Client: The target is a Bacillota protein annotated "polyketide cyclase/dehydrase and lipid transport".

Target sequence: MASANRKEVFHSDMETVWEAVTSLEDYAWRSDLDRIEILEPENSGSAGAKSPIHTGMKFREYTKDGFATTFTITAYEPMERYEFDMENENMQGHWIGTFEKITAGARADFTENVKAKKFWMKPFVGIYLRNQQKQYMEDLRKKLEG

Starting antibody Fv: VH: QVQLQQSGPELVRPGASVKMSCKASGYTKAFYFDHWVKQRPGQALEWIGMIFVKVEKPTLNQKFRGKATLNVDKSSNTAYMQLSSLTSEDSAVYYCARQEDTIFYWGQGTTLTVSS VL: DIQMTQSPASLSASVGETVTITCRASENIGNSLTWYQQKQGKSPQLLVYNAKNLFEGVPSRFSGSGSGTQFSLKINSLQPEDFGGYFCQHLDGYSVTFGGGTKLEVK

Predicted starting complex, target first:
Amino acid sequence: MASANRKEVFHSDMETVWEAVTSLEDYAWRSDLDRIEILEPENSGSAGAKSPIHTGMKFREYTKDGFATTFTITAYEPMERYEFDMENENMQGHWIGTFEKITAGARADFTENVKAKKFWMKPFVGIYLRNQQKQYMEDLRKKLEG
Amino acid sequence: QVQLQQSGPELVRPGASVKMSCKASGYTKAFYFDHWVKQRPGQALEWIGMIFVKVEKPTLNQKFRGKATLNVDKSSNTAYMQLSSLTSEDSAVYYCARQEDTIFYWGQGTTLTVSS
Amino acid sequence: DIQMTQSPASLSASVGETVTITCRASENIGNSLTWYQQKQGKSPQLLVYNAKNLFEGVPSRFSGSGSGTQFSLKINSLQPEDFGGYFCQHLDGYSVTFGGGTKLEVK
């Protein structure tokens, strides 16, 4: 099990920070992503309507280098808390984001726990996780403040 | 399927350094490792080390610490190995191999001859 | 570190015979063992991965078996193209270890 945590203050209002982090449609700011695919069962019970973000919802991220990871939302509390599980062929994990409105903008506290599913990945999962989180936070800051 | 093309044969003097390349083409999964392997004539293969290309992190066999240096250029999809302080014991065929999951795809080998 | 002991070092056989080559690991390695063929002067060619899985395009006369510390490569009904070198490989997250090799020669 490898873990990463980053706490950051953004000089943007909370709604803007929340939407940047949680949007499944506006993700071009993610330098590593090619696309997001929302995974809905046939006849999800919402005829002709968009599926708002909710617990149990699944989506898949495809990176520009062709890697796919499936995510399941496990908590969604607007502008307070967002959690999901993630899984691909090499690793599985859980991500927790908490948000606090402050005078200067918003404080975000992101924690991710990941373990390798493949024995040959075990020595590398920690390094990979830290590099991925660093890239994510750099992209997010650029989106929000650059 | 990934294909690996290694640089050509090298003939060098003792004490010199040499840098070999291994260019990958074709489809590659997102998570892969580039390995280097030594094989002296008539002998078994000997693992030199690997590099986790996503984060450019090398891992060396302890025997080759101080002898081999591994690098990658992700933009050209090329791995490099430098061998330093060459002796006749370094004369061998050197293979690169790309690991995807548990499967290795091998290059054709680079022959190094260290001669006075 | 894990050691891989391959036997025999050399083996003579005739076309049509069945042969078995073994690798023994110094500790339990699960199914993390790969078999290769290597012709003289050529790069290794994958035969079996994860101890038992035949690689695409490899003839069905090749089979791998075993787990833990004892592994075997079996070649049924040898063909002329099967003579050459064979070796096993163990992969873990820290290193790669090769068996000493087996030279399969025509009798």

Consultant: None of these binders has been made or tested, so structures and binding effects alike are predictions.

Client: The first trial pairs H:M50→Y with H:D101→V, numbering sequentially along each chain, with H: for heavy, L: for light and no prefix for the target. H:M50 rests against F124, while H:D101 forms a salt bridge with K118 and both touches and hydrogen-bonds to W120. Is complex formation favoured or disfavoured?

Consultant: Strongly disfavoured in the prediction, so the starting design remains the parent, the best so far. No reliable binding pose emerges. Valine cannot make aspartate's polar bonds, a plausible cause, but the bulkier tyrosine may also contribute.

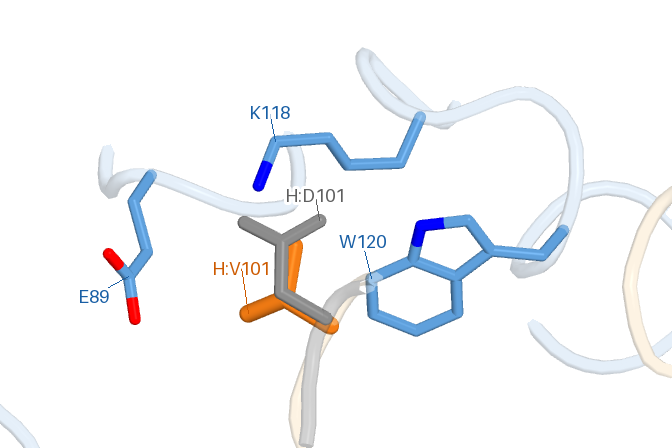
H:D101→V is laid onto the parent's pose near E89, K118 and W120, with the old side chain gray, the new one orange and target residues blue. Here and below, any dashes link polar atoms that lie close in one sampled model; the text follows the consensus of the predictions, so the two can differ.

Client: L:S32 touches the target's F119, and L:L91 lies against W120. How do L:S32→F and L:L91→K look together?

Consultant: Poor; predicted binding deteriorates, and the parent stays. The phenylalanine still meets F119, but the lysine only grazes F119 and W120. Putting a charge where leucine met an aromatic ring may be the cost, though neither swap is tried alone.

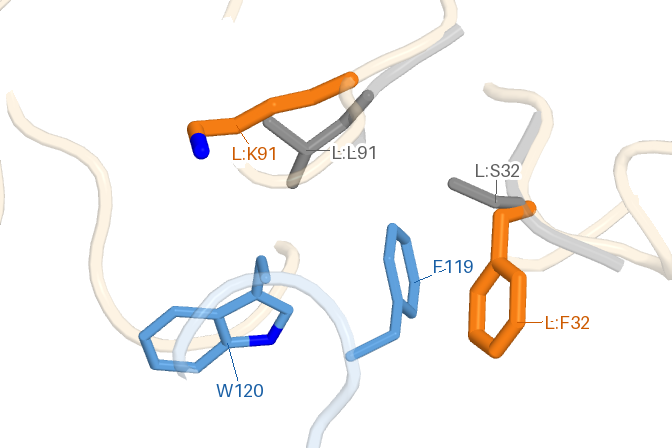
L:S32→F and L:L91→K are shown with the target's F119 and W120.

Client: H:F31, in CDR-H1, sits among F67, N90, M91, M121 and Y128. What's the verdict on H:F31→R?

Consultant: Very unfavourable, with far weaker predicted binding, so it is dropped. The variant cannot be placed on the target with confidence. This pocket is mostly aromatic rings and methionines, which probably offer little compensation for burying a charge.

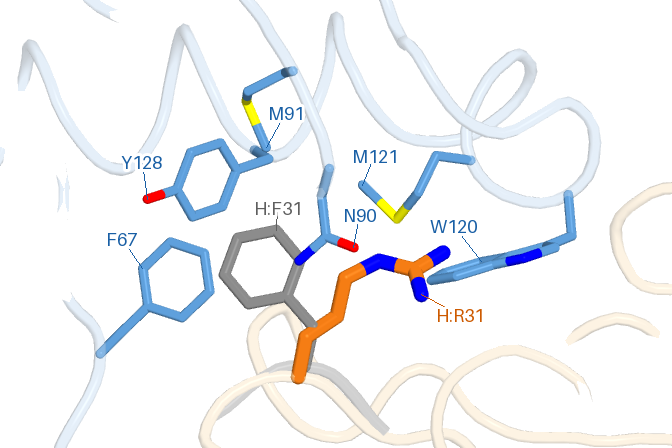
H:F31→R is overlaid on the parent's pose among the target's F67, N90, M91, M121 and Y128.

Client: H:F31→D puts the opposite charge into that same pocket. Is this variant worse at binding than the parent?

Consultant: Yes, it is predicted to be far worse, and H:F31 stays. Again there is no trustworthy pose. With both charges faring badly, the likely lesson is that the pocket prefers a nonpolar occupant.

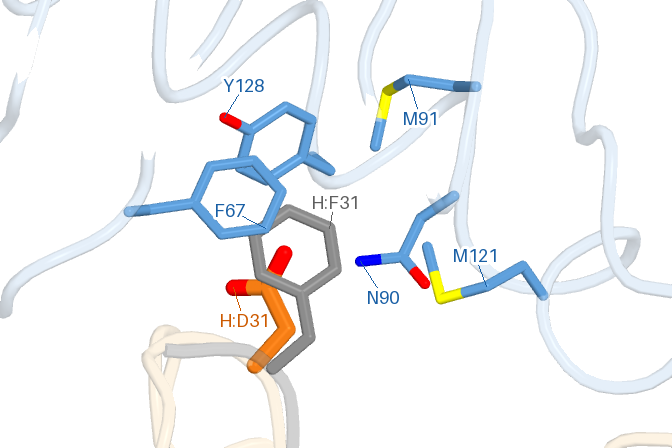
H:F31→D is overlaid on the parent's pose beside the target's F67, N90, M91, M121 and Y128.

Client: H:Q99, in CDR-H3, only brushes W120. Does H:Q99→W favour or disfavour the complex?

Consultant: It disfavours the modelled complex, so the parent is unchanged. The pose is too uncertain to read contacts from. Tryptophan may simply be too large for the space, but that is conjecture.

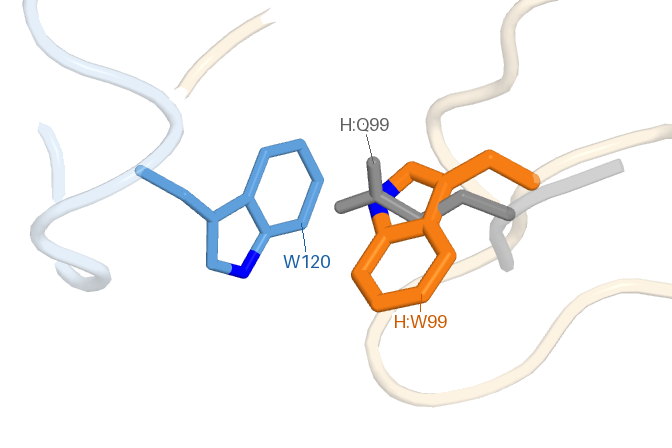
H:Q99→W is shown near the target's W120.

Client: L:G93, in CDR-L3, makes glancing contact with F119, W120, P123 and F124. How does L:G93→R look for binding?

Consultant: Unremarkable, with predicted binding about unchanged, and it is not kept. The arginine lies against F119, K122 and P123, and L:L91 gains contact with F119. Perhaps placing a positive charge near K122 offsets the added packing.

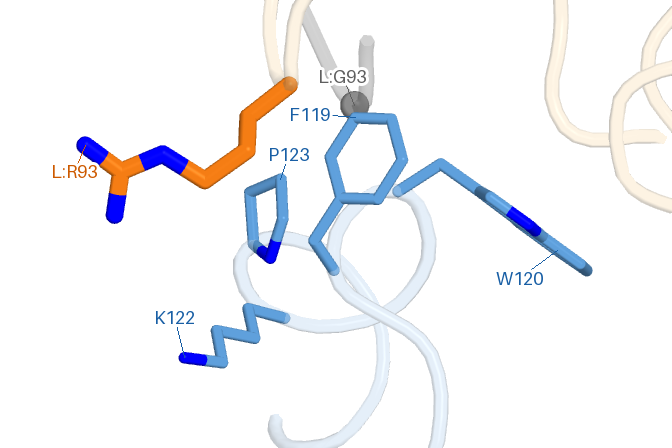
L:G93→R is shown with the target's F119, W120, K122 and P123.

Client: H:A30 touches F67, next to H:F31 in its pocket of F67, N90, M91, M121 and Y128. What's the verdict on H:A30→P with H:F31→L?

Consultant: Very favourable: predicted binding improves greatly, and this becomes the parent. Proline meets D65 and F67, while leucine meets N90, W120, M121 and Y128. Elsewhere H:F52 gains M121, and H:T102 and L:L91 gain F119, although H:K57 loses I127 and L:L91 loses W120. Proline may stiffen the loop, and the smaller, still nonpolar leucine may let the interface settle differently. The credit belongs to the pair, since neither is isolated.

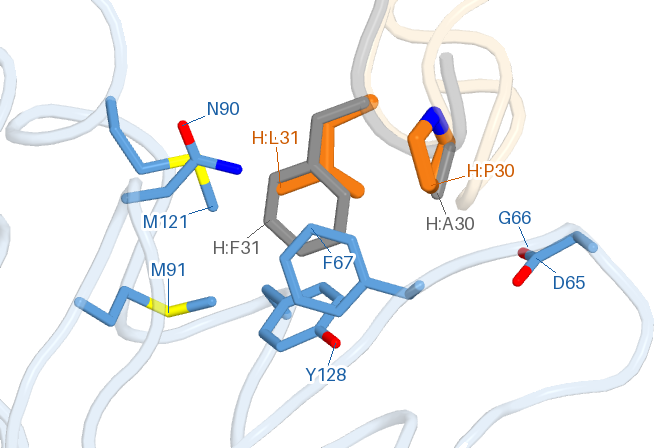
H:A30→P and H:F31→L are shown with the target's D65, F67, N90, M121 and Y128.

Client: Now H:L31 contacts N90, W120, M121 and Y128, and H:D101 still bonds to K118 and W120. Is a variant with H:L31→M and H:D101→F worse than the parent?

Consultant: Yes, far worse by prediction, so both are discarded. No dependable pose is found. Methionine is a fairly mild change, whereas phenylalanine cannot form the salt bridge or hydrogen bond. That makes H:D101→F the likelier culprit, without proving it.

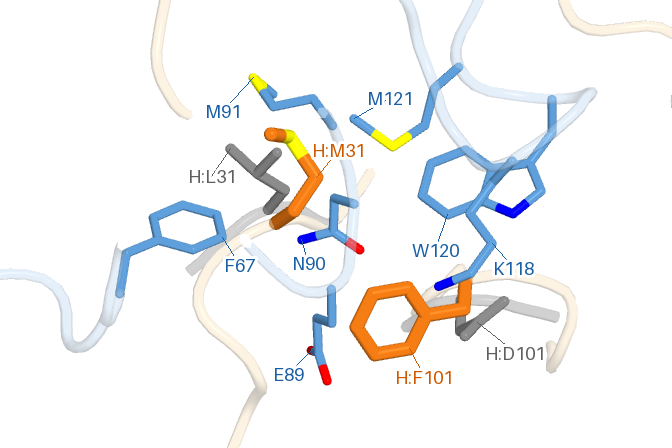
H:L31→M and H:D101→F are shown with target residues including F67, N90, K118, W120 and M121.

Client: L:Y94, in CDR-L3, leans on P123 in a target loop. Is complex formation favoured or disfavoured by L:Y94→E?

Consultant: Favoured, the prediction says, and the swap joins the parent. Glutamate keeps the P123 contact, and H:K57 regains I127. A negative charge might suit a stretch of target carrying K118 and K122, but no new salt bridge appears, so the contacts leave the gain largely unexplained.

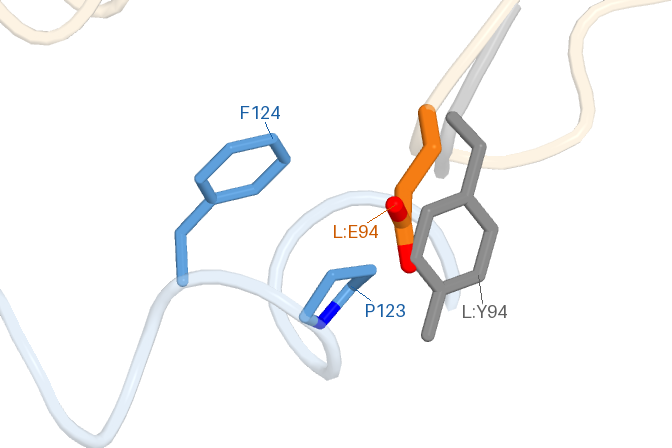
L:Y94→E is shown beside the target's P123 and F124.

Client: H:T28, in CDR-H1, has no consistent contact with the target. How does H:T28→S look?

Consultant: Unremarkable; computed binding is about the same, and the parent keeps threonine. Serine makes no lasting contact either, so removing a methyl group here probably changes little at the interface.

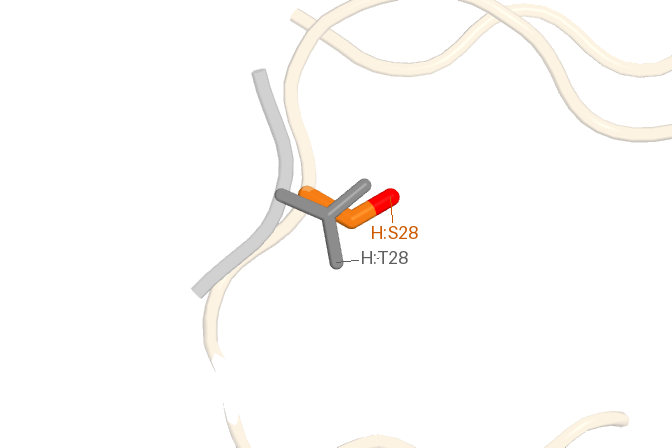
H:T28→S is shown with no target residue close enough to draw.

Client: In the current parent, H:L31 nestles against F67, N90, M121 and Y128. What's the verdict on H:L31→W?

Consultant: Unfavourable, with much weaker binding expected, so leucine stays. Tryptophan keeps M121 and Y128 but trades F67 and N90 for M91 and F124. H:D101 adds packing against K118 and L:L91 regains W120, yet H:F52 loses M121 and Y128. The large ring seems to crowd out H:F52, suggesting that size matters here as well as nonpolar character.

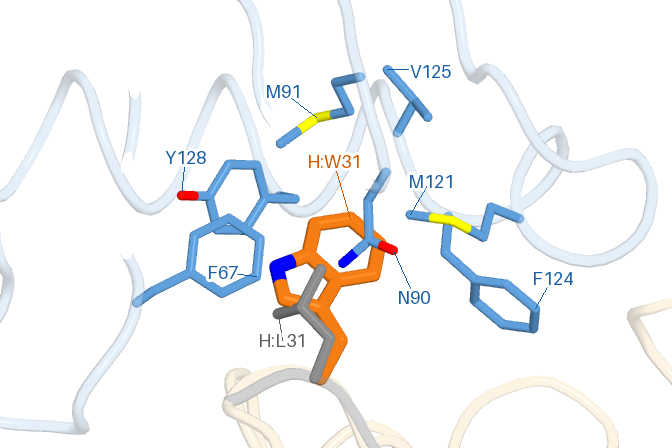
H:L31→W is shown among the target's F67, N90, M91, M121, F124 and Y128.

Client: H:K54, in CDR-H2, forms a salt bridge with D65 and lies along Y128. Is the H:K54→W variant worse than the parent?

Consultant: Yes, its modelled binding is worse, and lysine is retained. Tryptophan touches F67 and Y128, but the D65 bridge goes and H:F52 loses Y128. A new salt bridge between H:K29 and E89 apparently does not repay those losses.

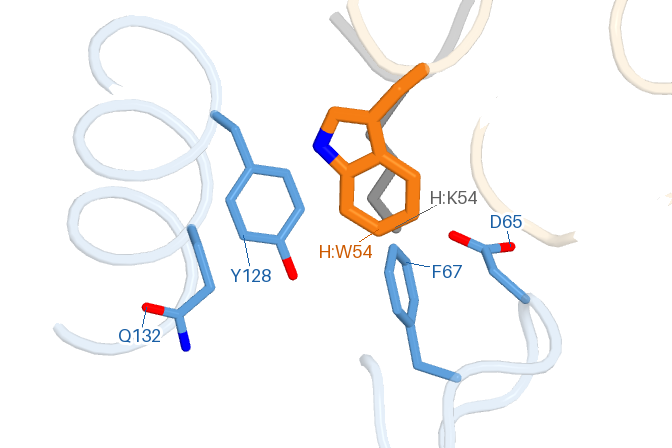
H:K54→W is shown with the target's D65, F67, Y128 and Q132.

Client: H:F52, in the same loop, presses against M121, F124 and Y128. Does H:F52→M favour or disfavour complex formation?

Consultant: It is predicted to disfavour it heavily, so the parent stands. Methionine reaches the same residues, while H:P30 gains G66 and H:L31 exchanges Y128 for W120. Those shifts hardly explain so large a drop. Possibly a flat, rigid ring fits against the target's aromatics in a way a flexible chain cannot.

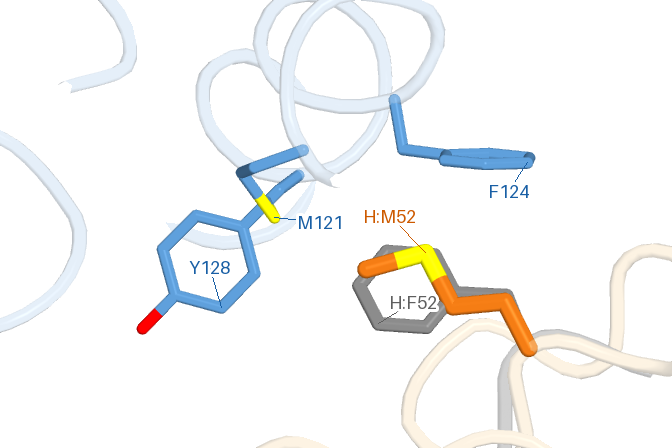
H:F52→M is shown against the target's M121, F124 and Y128.

Client: H:K57, also in CDR-H2, touches I127 on a target helix. How does H:K57→H look for binding?

Consultant: Promising: predicted binding improves, making this the new parent. Histidine keeps I127 and adds F124, though L:S32 loses F119. A compact, mostly neutral ring probably suits this hydrophobic patch better than a long, charged lysine.

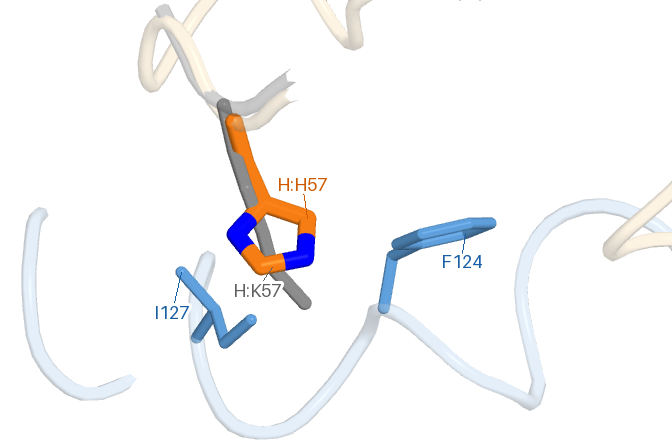
H:K57→H is shown with the target's F124 and I127.

Client: In CDR-H3, H:D101 holds K118 and W120, and H:T102 rests on F119. What's the verdict on H:D101→L with H:T102→N?

Consultant: Very unfavourable, with far weaker computed binding, and neither is carried forward. The variant has no convincing pose. Leucine is close to aspartate in shape but lacks its charge, which points to the lost polar bonds, though asparagine could also disturb the F119 contact.

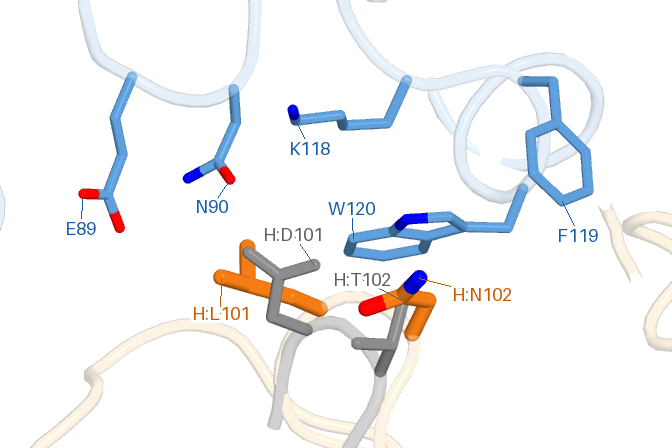
H:D101→L and H:T102→N are shown with the target's E89, N90, K118, F119 and W120.

Client: H:V55, in CDR-H2, sits against I127 and N131 on the target helix. Is the H:V55→T variant worse than the parent?

Consultant: Yes, it is expected to bind less well, so valine stays. Threonine touches the same residues, so the contacts give no explanation. It replaces a methyl with a hydroxyl, which may be costly to bury beside I127.

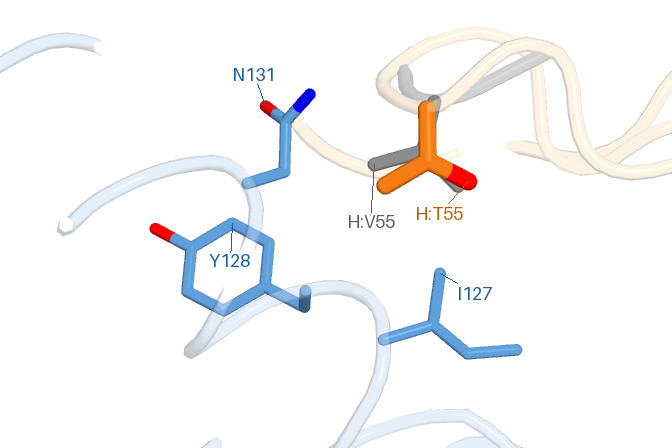
H:V55→T is shown beside the target's I127, Y128 and N131.

Client: Which design comes out best overall?

Consultant: The one carrying H:A30→P, H:F31→L, L:Y94→E and H:K57→H. It is predicted to bind far better than the starting design, and its interface is modelled with confidence.

Final design: VH: QVQLQQSGPELVRPGASVKMSCKASGYTKPLYFDHWVKQRPGQALEWIGMIFVKVEHPTLNQKFRGKATLNVDKSSNTAYMQLSSLTSEDSAVYYCARQEDTIFYWGQGTTLTVSS VL: DIQMTQSPASLSASVGETVTITCRASENIGNSLTWYQQKQGKSPQLLVYNAKNLFEGVPSRFSGSGSGTQFSLKINSLQPEDFGGYFCQHLDGESVTFGGGTKLEVK

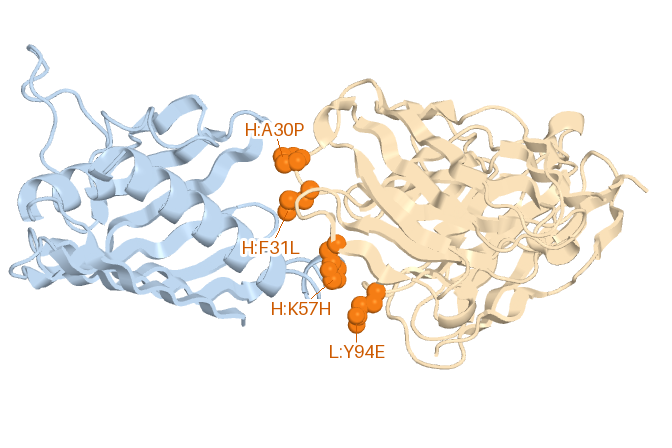
The whole final complex is shown with the target pale blue, the binder pale orange and the side chains that differ from the start as orange spheres.

Client: So what does this target want from a binder?

Consultant: The predictions favour closely fitted nonpolar side chains against the target's aromatic-rich stretch from F119 to Y128, supplied mainly by the heavy chain. In CDR-H1 that means H:P30 together with the medium-sized H:L31. In CDR-H2 it means an aromatic H:F52, a nonpolar H:V55 and the compact ring of H:H57. H:F33 and H:M50 also cover F124, and H:T102 and L:L91 cover F119, though no trial isolates their contributions. Beside P123, L:E94 is preferred to tyrosine.

They also favour keeping the charged anchors, H:K54 with D65 and H:D101 with K118 and W120. Every variant lacking H:D101 fares far worse, although each carries a second swap.

The changes to avoid, on these predictions, are charge or tryptophan in place of H:L31, tryptophan at H:Q99 or H:K54, loss of the ring at H:F52, and a hydroxyl at H:V55. Extra contacts alone do not ensure better predicted binding; the side chain's size and polarity have to suit the patch it meets.